The target is L-malyl-CoA/beta-methylmalyl-CoA lyase (citE1) from Haloarcula marismortui.

Target sequence: MTRLCRTFQTAPAAIPNDNSAKFLVSGLTSKGFQAPDWLVPDIEDGTAPSMKDEAVDNIIEHIPDHADDFAGDILPRVEWAYDDANARERGIEQVTRLAEAVGEELDGFVFPKVGRLDDVRDAAGVIADAERDAGLPEGTLEMAIILETAPGRSDLREICQYATDSRLSGLVFGPVDYTAELGGRTLDGERPRWDGLLEALSNETSAADIVAIGGPFDQLFHERAGVTYYNAEGYADQVAYEATIGIDGSWSLHPKQTEQANRIHMPTVEEMERDLHKIESFNEAKREGTGAVVVDGQMVDEATYKNFANTVKTVRAIDETHPAQTEAYYDDDLLARARDVELIFG

Starting nanobody, numbered sequentially: QVQLVESGGGMVQPGGSLRLSCAASGFTFSSYEMSWVRRAPGKGPEWVSTISSSGGSTSYADSVKGRFTISRDNAKNTLYLQMNSLKPEDTALYYCARGFKTYYSGRLHYGMDVWGQGTQVTVSS

Every structure and binding outcome here is a computed prediction, not a measurement.

## Mutant 1

In the binder's CDR3 loop, T102 touches target F221 and H254 and hydrogen-bonds to the L253 backbone, while D113 touches target Y230 and forms a salt bridge with K256. What does T102H/D113F do?

Result: The mutant is far less likely to bind, by the model, and is dropped. No reliable pose emerges, perhaps because bulky rings displace both polar links.

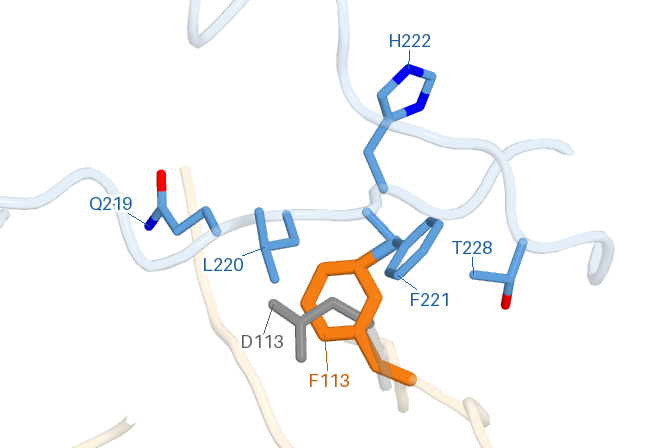
D113F near target F221 and H222, with the old binder overlaid on the new pose, the old side chain gray, the new orange and target residues blue. Dashes in these pictures mark polar contacts in a single prediction; the discussion ignores those that don't recur across predictions.

## Mutant 2

Also in CDR3, Y103 rests on target P12, I15, P16 and F23, R107 has no steady partner, and H109 touches target F221. How does Y103W/R107T/H109R fare?

Result: It is expected to be a stronger binder and becomes the running best. W103 and R109 keep the same partners, and two contacts elsewhere disappear, so the contacts leave the gain unexplained.

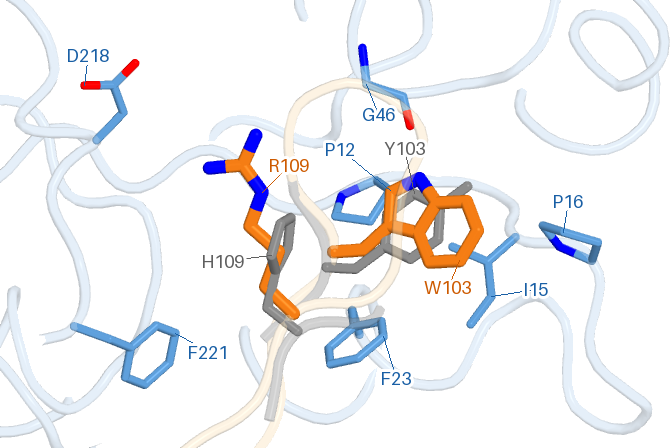
Y103W/H109R with target I15, P16, F23 and F221.

## Mutant 3

Binder K101 grazes target F23 and H254, W103 covers the target's P16 patch, and Y104 meets target D218 and L253. What follows from K101E/W103Y/Y104R?

Result: A weaker binder is expected, so mutant 2 stays. Y103 holds the same patch, while E101 and R104 form salt bridges with target K22 and D218, respectively. These pairs may not repay the cost of shedding water.

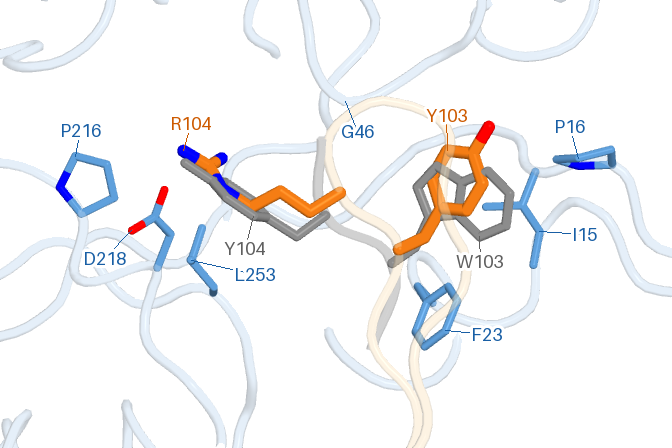
W103Y/Y104R with target P16, F23, D218 and L253.

## Mutant 4

In CDR3, F100 lies against target F221, Y230 and H254, and W103 against target P12, I15, P16 and F23. What about F100W/W103Y?

Result: This design is far more likely to bind, by the model, and becomes the running best. The pose shifts, with W100 touching target F23, F221, H254 and P255, and Y103 moving to the target's D45–A48 loop. In CDR1, S31 and Y32 reach target K22. The larger ring at 100 may favor this arrangement, though this mutant cannot separate the substitutions.

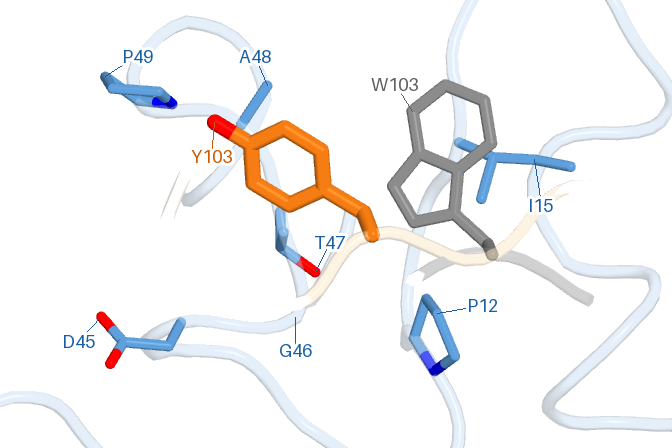
W103Y with target P12, I15 and the D45–P49 loop.

## Mutant 5

Binder W100 now spans target F23, F221, H254 and P255, while K101 brushes target F23 and S105 skims target D45 and V176. How does W100F/K101E/S105R compare?

Result: It is expected to be a much weaker binder and is set aside. E101 pairs with target K22, and R105 with target D45 and D177. However, F100 loses target F23 and CDR1 loses target K22, which may outweigh the new salt bridges.

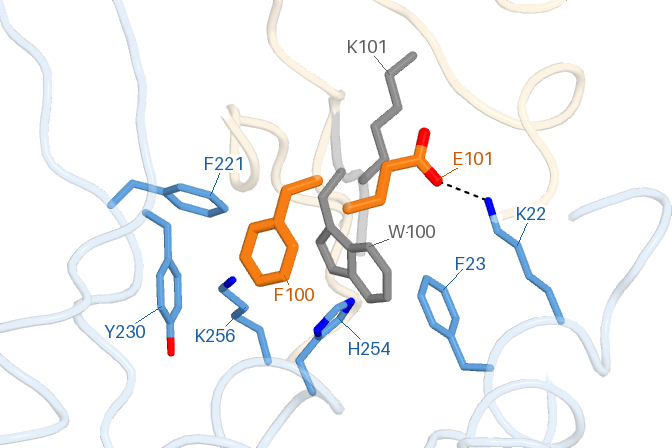
W100F/K101E near target K22, F23 and F221, with the old binder overlaid on the new pose.

## Mutant 6

Y32 in CDR1 leans on target K22, and G111 in CDR3 lightly contacts target F221 and T228. What happens with Y32E/G111M?

Result: Binding is far less likely, by the model, and mutant 4 stays. There is no dependable pose to interpret. Losing the ring at 32 or crowding the glycine's space could be responsible.

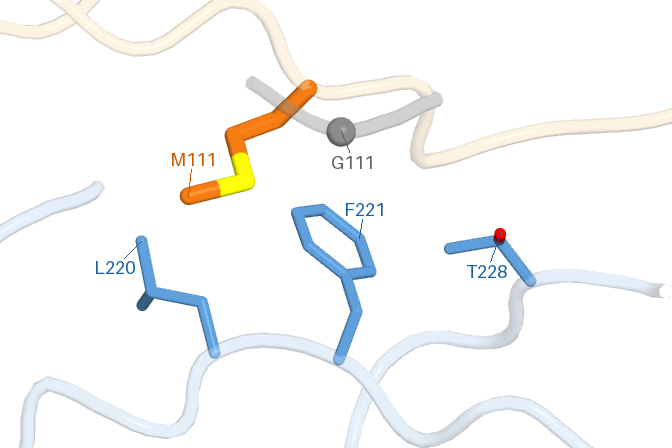
G111M beside target L220, F221 and T228.

## Mutant 7

Binder W100 reaches target F23 and F221, while S105 and G106 only graze target D45. What comes of W100F/S105G/G106S?

Result: A much weaker binder is expected, and the substitutions are discarded. S106 meets target A48, but the pose shifts, CDR1 leaves target K22, and binder R98 nears the like-charged target K256. Losing the tryptophan is a plausible cause.

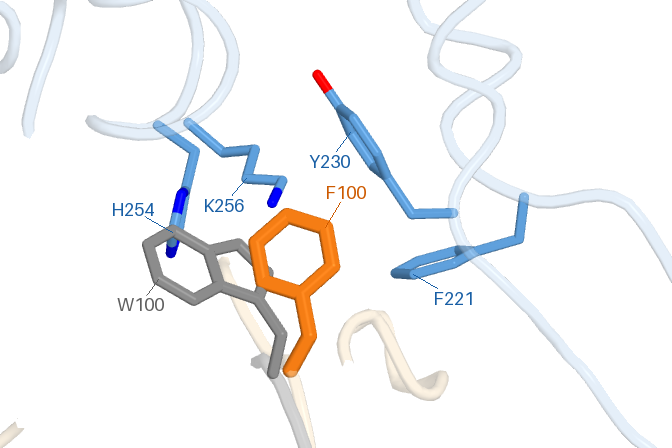
W100F near target F221, Y230 and K256, with the old binder overlaid on the new pose.

## Mutant 8

Binder R109 forms a salt bridge with target D218, S105 skims target D45, and W100 contacts the target's F23, F221 and H254 rings. Where does W100F/S105R/R109L lead?

Result: By the model, it is far less likely to bind, so mutant 4 remains. R105 pairs with target D45, and L109 lies on target F221, giving up the salt bridge. The pose shifts and CDR1 again loses target K22, casting suspicion on the shared W100F.

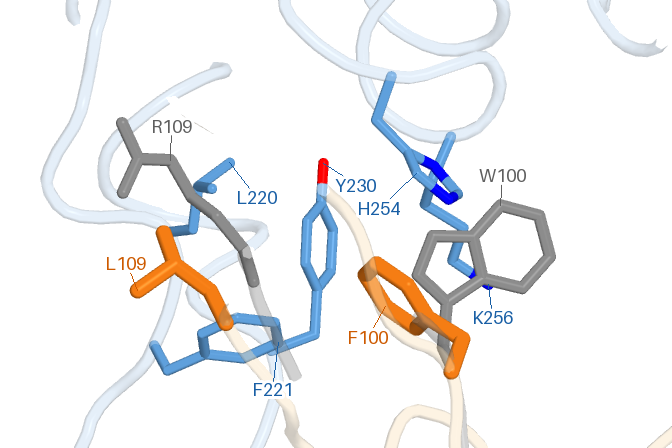
W100F/R109L near target F221, Y230 and H254, with the old binder overlaid on the new pose.

## Mutant 9

L108 in CDR3 makes no lasting contact with the target. What is the effect of L108Y?

Result: The mutant is expected to be a slightly stronger binder and becomes the running best. Y108 reaches target P16, and the favorable fit of an aromatic ring against proline may explain the small gain.

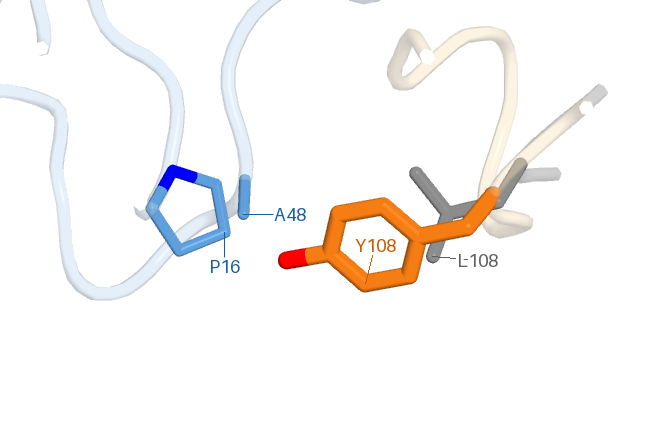
L108Y with target P16 and A48.

## Mutant 10

Binder W100 now nestles among target F23, L220, F221, L253 and H254. What does W100F do alone?

Result: It makes the design far less likely to bind, by the model, and is dropped. In a shifted pose, F100 touches target F221, Y230, H254 and K256. Binder S31 loses its hydrogen bonds to target N19 and K22, while binder R98 and K101 approach target lysines. This isolates position 100, suggesting that tryptophan's larger ring holds an arrangement that phenylalanine cannot.

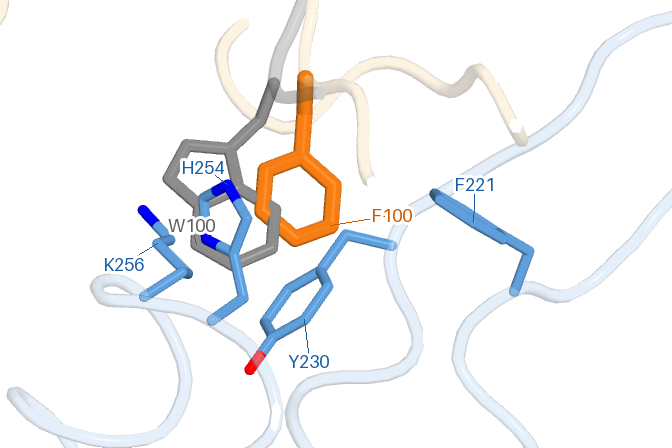
W100F near target F221, Y230, H254 and K256, with the old binder overlaid on the new pose.

## Mutant 11

Binder Y108 rests on target P16. How does Y108V fare?

Result: It is about as likely to bind, by the model, and mutant 9 stays. V108 has no steady partner, but contacts appear elsewhere, including a hydrogen bond from binder S105 to target D45. The proline contact seems to be minor or replaceable.

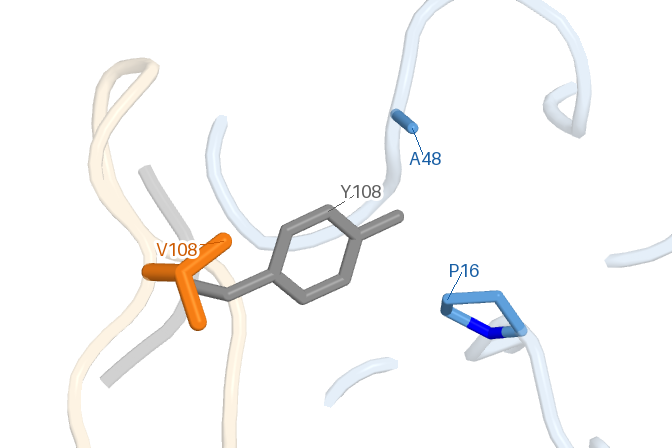
Y108V with target P16 and A48.

## Mutant 12

Binder W100 spans target F23 and F221, S105 shares a backbone hydrogen bond with target D45, and Y108 touches target P16. What follows from W100F/S105H/Y108L?

Result: The mutant is expected to be a much weaker binder and is not kept. The pose shifts, H105 only brushes target D45, and L108 meets target F23. F100 takes the same partners as in mutant 10, so W100F could account for the loss.

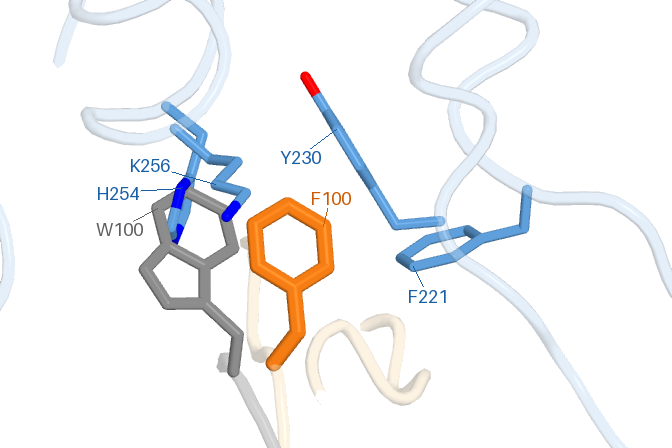
W100F near target Y230, H254 and K256, with the old binder overlaid on the new pose.

## Mutant 13

Binder T102 touches target F23, as does W100, which also reaches target L220, F221, L253 and H254. What about W100F/T102V?

Result: A weaker binder is expected, leaving mutant 9 in place. The pose shifts, and V102 settles against target L220, F221 and H254. The loss is smaller than with W100F alone, so valine's nonpolar contacts may partly compensate.

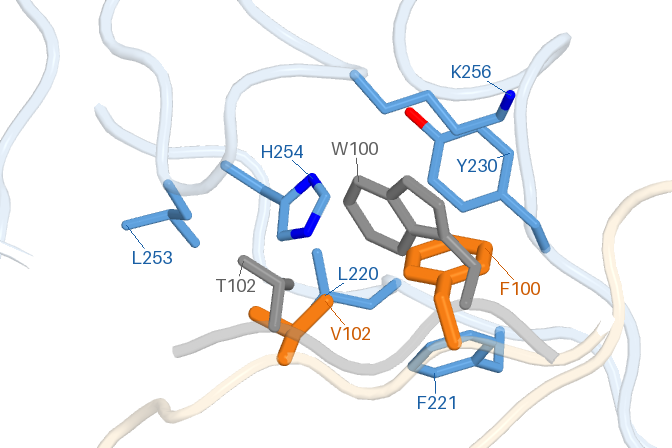
W100F/T102V near target L220, F221 and H254, with the old binder overlaid on the new pose.

## Mutant 14

Binder Y32 lies against K22 on a target helix. What does Y32W do?

Result: The design is slightly less likely to bind, by the model, and is not kept. W32 touches both target K22 and F23, while binder Y104 trades target D218 for D45. The bigger ring may disturb the fit of CDR3.

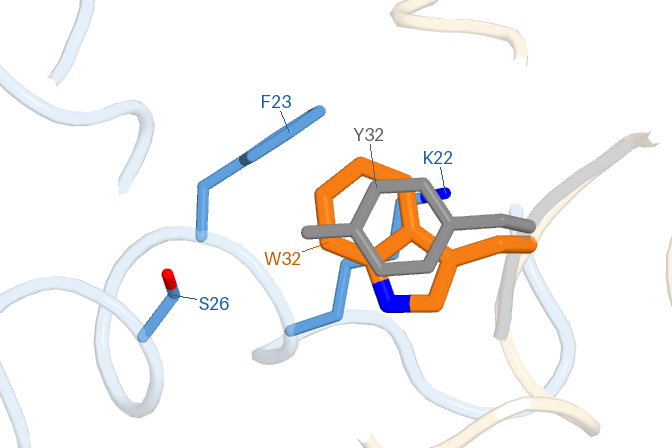
Y32W with target K22, F23 and S26.

## What does this target want from a binder?

The best design overall is mutant 9, carrying F100W/R107T/L108Y/H109R, and it is expected to be a far stronger binder than the start.

Final sequence: QVQLVESGGGMVQPGGSLRLSCAASGFTFSSYEMSWVRRAPGKGPEWVSTISSSGGSTSYADSVKGRFTISRDNAKNTLYLQMNSLKPEDTALYYCARGWKTYYSGTYRYGMDVWGQGTQVTVSS

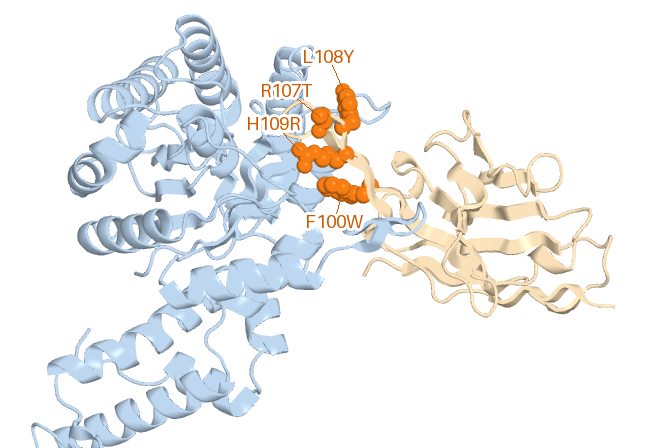
The final complex, with the target pale blue, the binder pale orange and side chains that differ from the start as orange spheres.

Above all, the predictions favor tryptophan at binder position 100, against the largely nonpolar cluster of target F23, L220, F221, L253 and H254. In that pose, binder S31 hydrogen-bonds to target N19 and K22, and tyrosine at 32 is slightly preferred to tryptophan.

The favored design also places binder Y103 on the target's D45–A48 loop, Y104 and a positive R109 at target D218, and a polar D113 at target H254. Nonpolar binder V37, P45, M112 and W115 surround target V227. None of these is tested alone. At binder position 108, tyrosine slightly outdoes leucine, and valine serves about as well as tyrosine.

The predictions argue against phenylalanine at 100 and against the pairs T102H/D113F and Y32E/G111M. Extra salt bridges are no guarantee of better predicted binding, and none tried makes up for losing W100.